Mutations in an antibody Fv designed against ferrous iron transport protein A

The target was ferrous iron transport protein A from Ignisphaera aggregans: MASNSSIATLESLARNTKFKIKDIIAGHGLKQRLLQMGFVPGTEGFVVNNTGGHVVVYIRNSQVGISKGIAKKIYVEIV

The starting Fv, with its heavy chain (HC) and light chain (LC) each numbered sequentially, was: VH: QVQLVQSGAEVKKPGASVKVSCKASGYTFTDDRMHWVRQAPGQGLEWMGEIDPEDGTTNYNEKFNTRVTMTRDTSTSTVYMELSSLRSEDTAVYYCVLRVYDDDDELLIYWGQGTTVTVSS VL: DIQLTQSPSFLSASVGDRVTITCSASTSVFNFEWYQQKPGKAPKLLIYTADELYSGVPSRFSGSGSGTEFTLTISSLQPEDFATYYCHQYNPYSSTFGQGTKLEIK

A model of the two together, with the target as the first chain:
Amino acid sequence: MASNSSIATLESLARNTKFKIKDIIAGHGLKQRLLQMGFVPGTEGFVVNNTGGHVVVYIRNSQVGISKGIAKKIYVEIV
Amino acid sequence: QVQLVQSGAEVKKPGASVKVSCKASGYTFTDDRMHWVRQAPGQGLEWMGEIDPEDGTTNYNEKFNTRVTMTRDTSTSTVYMELSSLRSEDTAVYYCVLRVYDDDDELLIYWGQGTTVTVSS
Amino acid sequence: DIQLTQSPSFLSASVGDRVTITCSASTSVFNFEWYQQKPGKAPKLLIYTADELYSGVPSRFSGSGSGTEFTLTISSLQPEDFATYYCHQYNPYSSTFGQGTKLEIK
């Protein structure tokens, strides 16, 4: 599903929500670091936990935790 | 210091095309997308689309999709917006807009000075 | 298409007043901004990310909200604040401006 009504930030997703990375809206340095961590457009994952100060996702065969501030910059499509 | 300098005012007849340029300086031209926004006299702001100057990919507002073309020339650090099949309602000021995130990931936003396009018979 | 609707469209107020402008989105938006525009000038960014003050903007301006409802507040109007205000959202698919709120001196 690839419509504007399904796009959200990673920070906004509830536990167990499946997503596909769409874009990262951030400065060059942060964007490059997130791409290196596996947040590449087209990559699928799901939210493991979003109840603390971090969002934990499963992506590229790994669990990855990122701060809520960073998660607000990662745009995803809900699958 | 980032600067966006646009081409001068244009007067066109209905049915013609206009191509507005926006020359960028003071940052790495290919790092950030360039947007185009227009404003008709007495009206609100209207987003027309954006271009990624690195690879030339575009994303247009559906309202303009059949009539707008955005391109870039990386050798001159210039983006272009061309609007075809002009009508009187296309009379507006056209702005290029740059959104840049600095080293602290804080937003910096820059607007070109605006280009007035007048469409009249 | 995401629609942004501002309220009110027109507001008359006096220097020193507290002013509130609201913006309603047709669906949840995440990269939300407020702009100020004076006649003959390009818009100026006031607030980004819903509640962060842009560099050089006076602290009497503040933003709040999330999801579909957002608010711009000016705590004590100054003569230079009489302008048109626009809400704005941006995502990887689209950018949308509200219709504007014209704030005039009473």

All structures and binding changes here were predicted by computer, and none was measured.

1. Variant LC F30M+Y93Q was predicted to be strongly affinity-lowering. LC F30, in CDR-L1, had rested against target A8, T9, S12 and Y75, while LC Y93, in CDR-L3, had lain along target N4, I7, K22 and E77, hydrogen-bonding to E77. Flexible side chains replaced both rings, and the complex could not be modelled reliably. Neither mutation could be blamed individually.

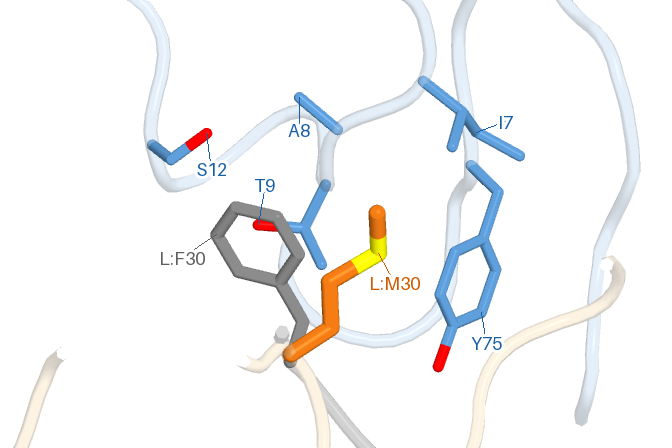
LC F30M beside target A8, T9, S12 and Y75, with the old side chain gray, the new one orange and target residues blue. Throughout, dashed lines are the polar contacts of just the one model drawn; the text goes by what most predictions agree on, which may be fewer bonds.

2. When we introduced LC F30M+N91Y, we saw far looser predicted binding. LC N91, in CDR-L3, had only grazed target N4, I7 and Y75. Tyrosine may have been too bulky there, or the lost ring at LC 30 may have mattered more; with no dependable structure, we could not tell.

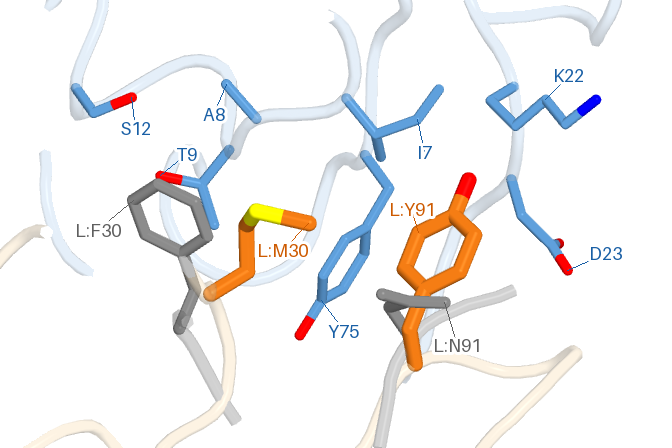
LC F30M+N91Y with target I7, A8, T9, S12, K22, D23 and Y75.

3. The candidate carrying LC N31F fell far short of the best design so far in predicted binding. This CDR-L1 asparagine had just brushed target Y75, so its contacts hardly explained the loss. The variant's placement was uncertain, but perhaps a large hydrophobic ring crowded this edge of the interface or disturbed the loop.

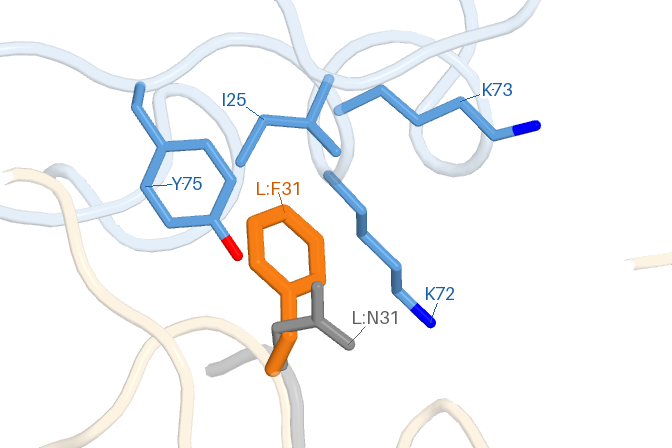
LC N31F, laid onto the earlier design's pose, near target I25, K72, K73 and Y75.

4. Variant HC Y101L came out as strongly affinity-lowering in the model. The CDR-H3 tyrosine had lain against the target loop formed by I25, A26 and G27, and leucine gave no trustworthy binding arrangement. Alanine and glycine leave backbone exposed, which a flat ring probably covered better than a branched side chain could.

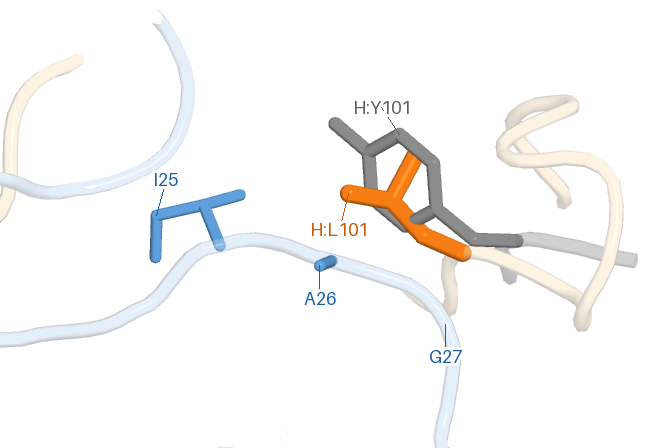
HC Y101L beside target I25, A26 and G27.

5. With LC F30L+S94Y, we saw looser predicted binding. Leucine kept LC 30 hydrophobic but took the ring away from target A8, T9, S12 and Y75, while tyrosine replaced a CDR-L3 serine that had scarcely reached target N4. The drop was milder than the earlier ones, though the structure was too uncertain to say why.

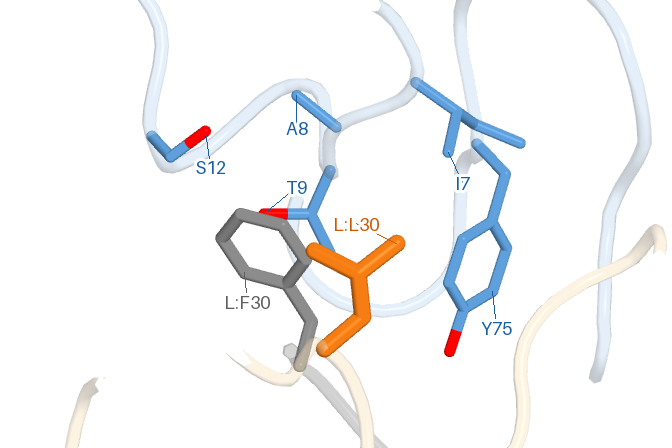
LC F30L beside target I7, A8, T9, S12 and Y75.

6. The candidate with LC P92V+S94V greatly underperformed the best design so far in computed binding. LC P92, in CDR-L3, had nestled among target I7, K22, D23, I25 and Y75, whereas LC S94 was peripheral. Proline both fills space and restrains the backbone, so its loss was the likelier cause, but the mutations came together and no reliable complex emerged.

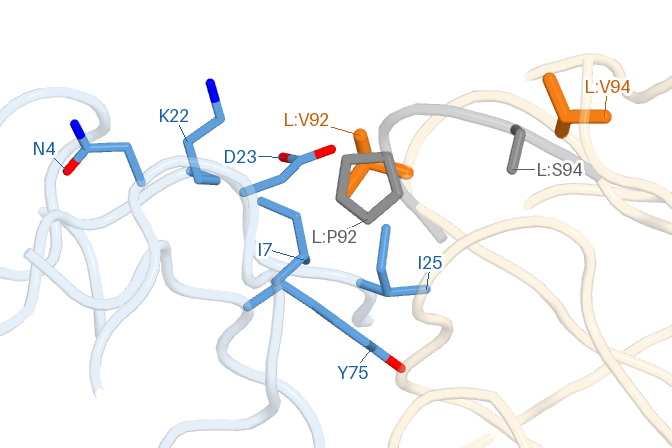
LC P92V+S94V with target N4, I7, K22, D23, I25 and Y75.

7. Variant LC F30N+Y93Q was modelled as sharply affinity-lowering. Polar amides replaced the rings that had met target Y75 and I7, respectively, and the model could not settle on a placement. Asparagine seemed a poor substitute for a broad nonpolar face, though its effect could not be separated from that of the glutamine.

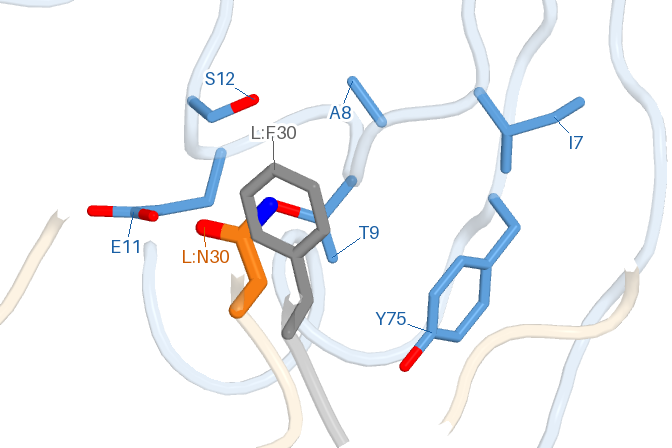
LC F30N beside target I7, A8, T9, E11, S12 and Y75.

8. Introducing LC F30Y+P92L gave far looser predicted binding, again without a credible structure. The first mutation merely added a hydroxyl to the ring facing target T9 and Y75. The second put a larger, more flexible residue into the proline's niche between target I7 and I25. Both candidates lacking that proline had now fared badly, although each carried another mutation.

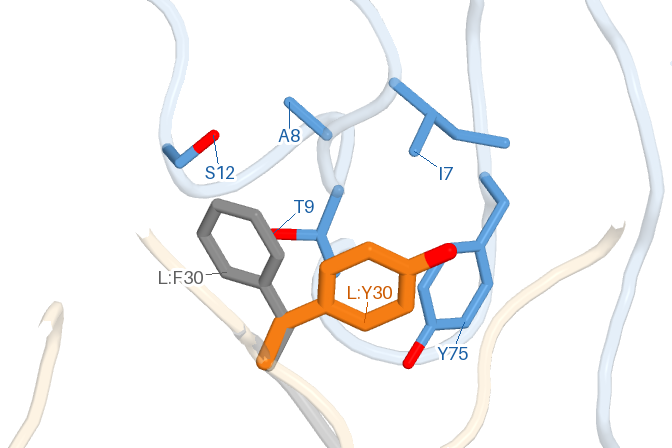
LC F30Y, laid onto the earlier design's pose, beside target I7, A8, T9, S12 and Y75.

9. The candidate carrying HC D105M and LC F30V trailed the best design so far by a wide margin in predicted binding. HC D105, in CDR-H3, had formed a salt bridge with target K73 and a hydrogen bond to the backbone of target G27. Methionine lacks the carboxylate for this, and valine offered target Y75 much less surface than phenylalanine. Either loss might explain why no firm pose was found.

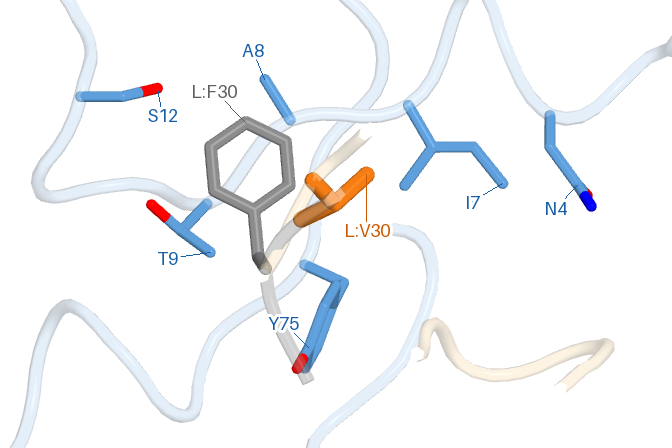
LC F30V beside target N4, I7, A8, T9, S12 and Y75.

10. Variant HC R33H+Y101L was computed to be strongly affinity-lowering, and its position on the target was unresolved. HC R33, in CDR-H1, had made a salt bridge with target D23, which a shorter, mostly neutral histidine would struggle to keep. However, HC Y101L had been very damaging alone, so we learned little about the histidine.

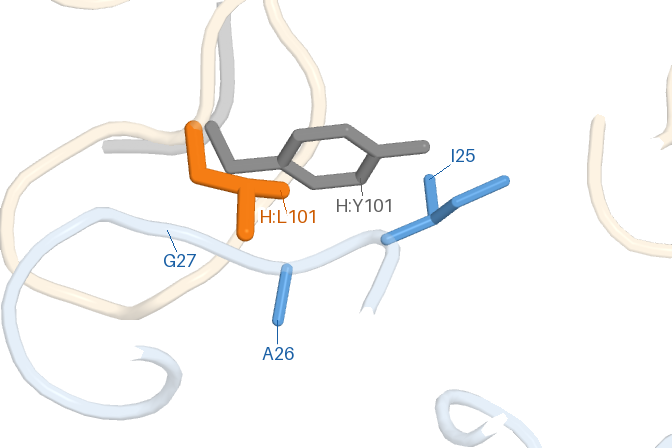
HC Y101L, laid onto the earlier design's pose, beside target I25, A26 and G27.

11. When we introduced HC R33Y+D105L, we saw much looser predicted binding. These mutations removed the charged partners of target D23 and K73 at once. No convincing complex remained to inspect, but the result suggested that uncharged bulk could not stand in for at least one of these salt bridges.

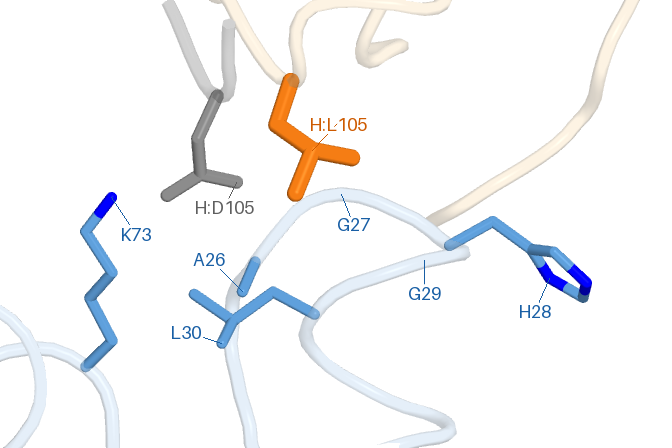
HC D105L, laid onto the earlier design's pose, near target A26, G27, H28, G29, L30 and K73.

12. The candidate with LC F30D greatly underperformed the best design so far in modelled binding. Here LC 30 changed alone, so the effect belonged to that position. Although the new pose was uncertain, a short, charged carboxylate was presumably ill-suited to the uncharged patch of target A8, T9, S12 and Y75 that the ring had covered.

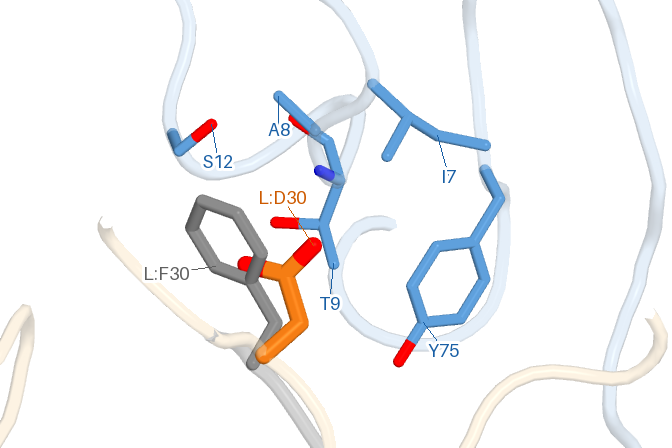
LC F30D, laid onto the earlier design's pose, beside target I7, A8, T9, S12 and Y75.

13. Variant HC E106T plus LC Y93S was predicted to be roughly affinity-preserving. HC 106, in CDR-H3, had no lasting target contact before or after. Serine at LC 93 gave up the tyrosine's packing and its hydrogen bond to target E77, keeping only a glancing touch on target I7. Meanwhile LC N91 settled against target I7, perhaps compensating. With no gain, the starting Fv remained the best design so far.

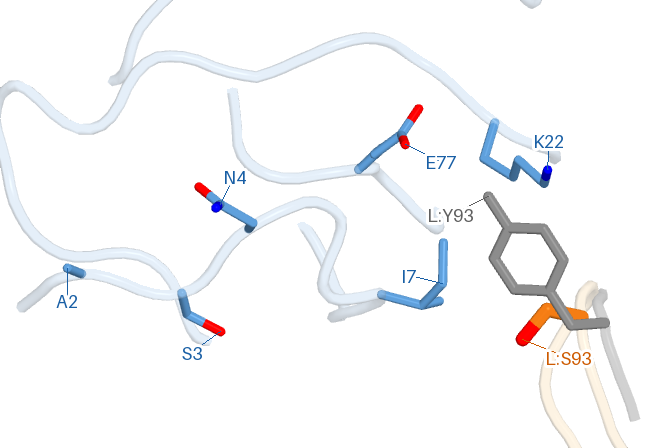
LC Y93S near target A2, S3, N4, I7, K22 and E77.

14. Introducing HC R33K gave tighter predicted binding. Arginine had paired with target D23 but also sat close to the like charge of target K31. Lysine kept the salt bridge without that close approach, which plausibly eased repulsion. Elsewhere, LC S94 gained a hydrogen bond to target N4. This became the best design so far.

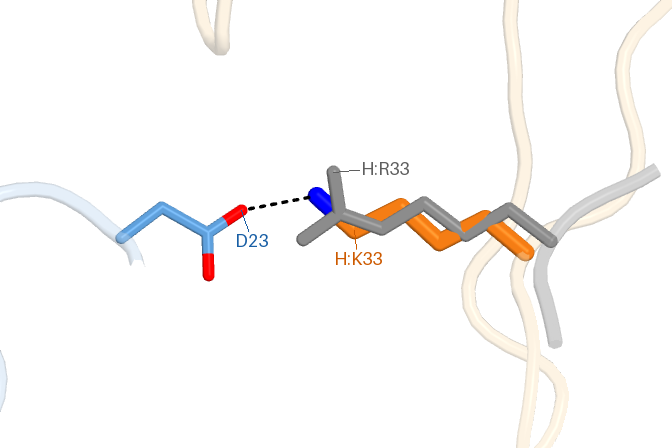
HC R33K beside target D23.

15. The candidate adding HC D105E outperformed the best design so far in predicted binding. Glutamate retained the salt bridge to target K73, the hydrogen bond to the target G27 backbone and the packing on target A26. It also reached target L30, so the extra methylene apparently added contact while preserving the useful charge. We carried it forward with HC R33K.

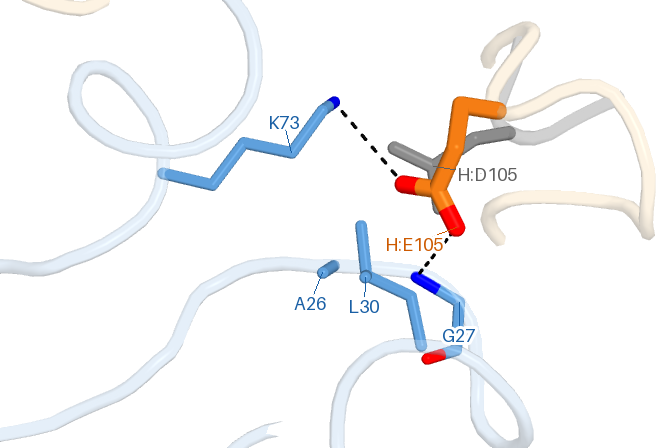
HC D105E among target A26, G27, L30 and K73.

16. Variant HC D32Y plus LC F30Y was modelled as affinity-enhancing. HC D32, in CDR-H1, had made no persistent contact, but tyrosine there lay against target G27 and hydrogen-bonded to the backbone of target H28. LC Y30 kept the phenylalanine's contacts with target A8, T9, S12 and Y75. The new HC contacts offered the readier explanation, though neither mutation was tested alone. The tolerated LC tyrosine also cast more suspicion on LC P92L in candidate 8. Both mutations joined the best design so far.

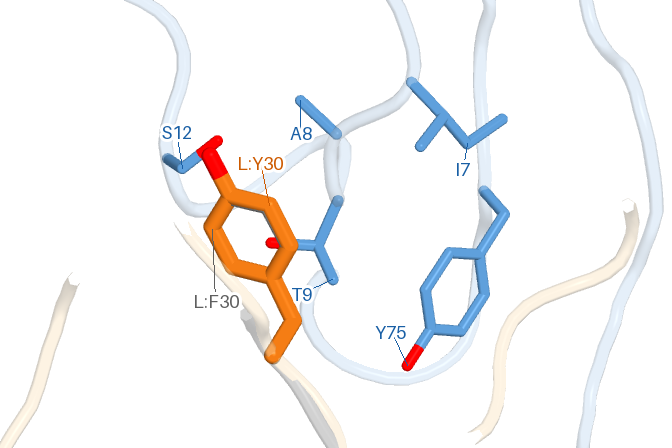
LC F30Y beside target I7, A8, T9, S12 and Y75.

17. With HC Y101D, we saw far looser predicted binding. Aspartate made a salt bridge with target K73 but abandoned the packing on target I25, A26 and G27, and the Fv shifted. HC D31, D52 and E54 formed new contacts with target H28, while HC Y32 lost its hydrogen bond there and HC K33 lost its salt bridge to target D23. Together with the leucine result, this suggested that the ring held the heavy chain in register.

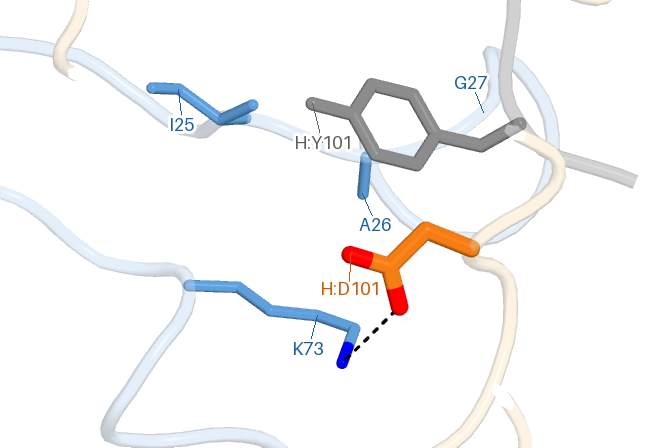
HC Y101D near target I25, A26, G27 and K73.

18. The candidate carrying LC Y93K underperformed the best design so far in predicted binding. Lysine still touched target N4 and I7 and traded the hydrogen bond to target E77 for a salt bridge. However, it lost target S3 and K22, and LC P92 came away from target I7. Since serine had been tolerated in candidate 13, losing the ring was probably not the whole story; a positive charge near target K22 or the disturbed proline packing may have contributed.

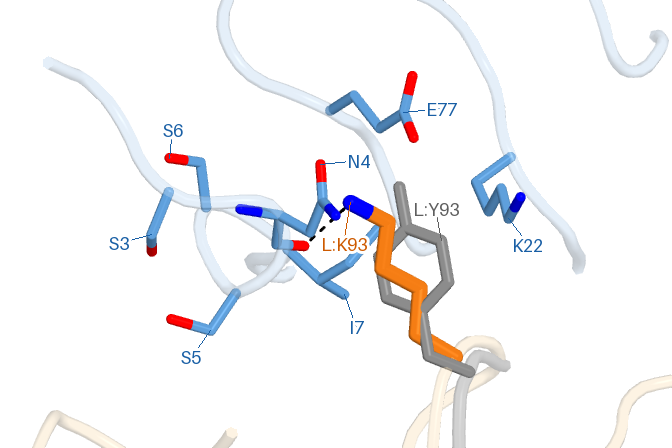
LC Y93K near target S3, N4, I7, K22 and E77.

The overall best was candidate 16, which combined HC D32Y+R33K+D105E with LC F30Y. It had a confidently modelled interface and far better predicted binding than the starting Fv.

Its sequence was: VH: QVQLVQSGAEVKKPGASVKVSCKASGYTFTDYKMHWVRQAPGQGLEWMGEIDPEDGTTNYNEKFNTRVTMTRDTSTSTVYMELSSLRSEDTAVYYCVLRVYDDDEELLIYWGQGTTVTVSS VL: DIQLTQSPSFLSASVGDRVTITCSASTSVYNFEWYQQKPGKAPKLLIYTADELYSGVPSRFSGSGSGTEFTLTISSLQPEDFATYYCHQYNPYSSTFGQGTKLEIK

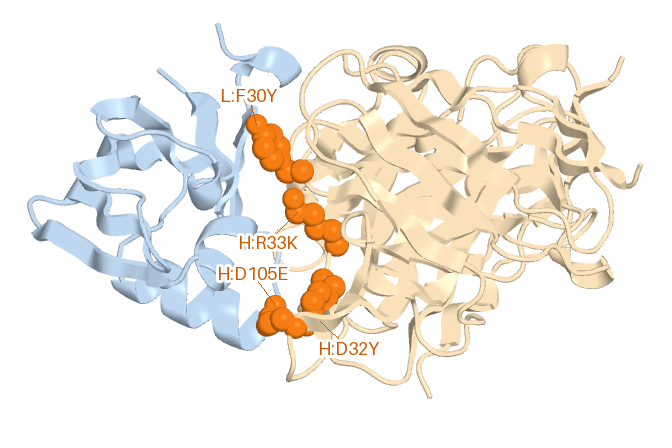
The whole final complex, with the target pale blue, the binder pale orange and side chains that differ from the start as orange spheres.

So what did this target want from a binder? On the heavy chain, the predictions favored tyrosine at HC 101 over the target loop from I25 to G27, supported by a charge pair on either side: lysine at HC 33 for target D23, and glutamate at HC 105 for target K73, long enough to reach target L30. Tyrosine at HC 32 appeared to extend that coverage to the target H28 backbone.

On the light chain, they favored phenylalanine or tyrosine at LC 30 against target A8, T9, S12 and Y75, and, on less direct evidence, proline at LC 92 between target I7 and I25. LC Y90 also rested on target I25. Tyrosine suited LC 93, although serine was tolerated in one combination.

The predictions argued against leucine or aspartate at HC 101, aspartate at LC 30, phenylalanine at LC 31, lysine at LC 93, and combinations that removed the HC charge pairs. Above all, they favored keeping the central rings and refining the existing salt bridges, since a new salt bridge bought at the cost of packing did not pay off in either attempt.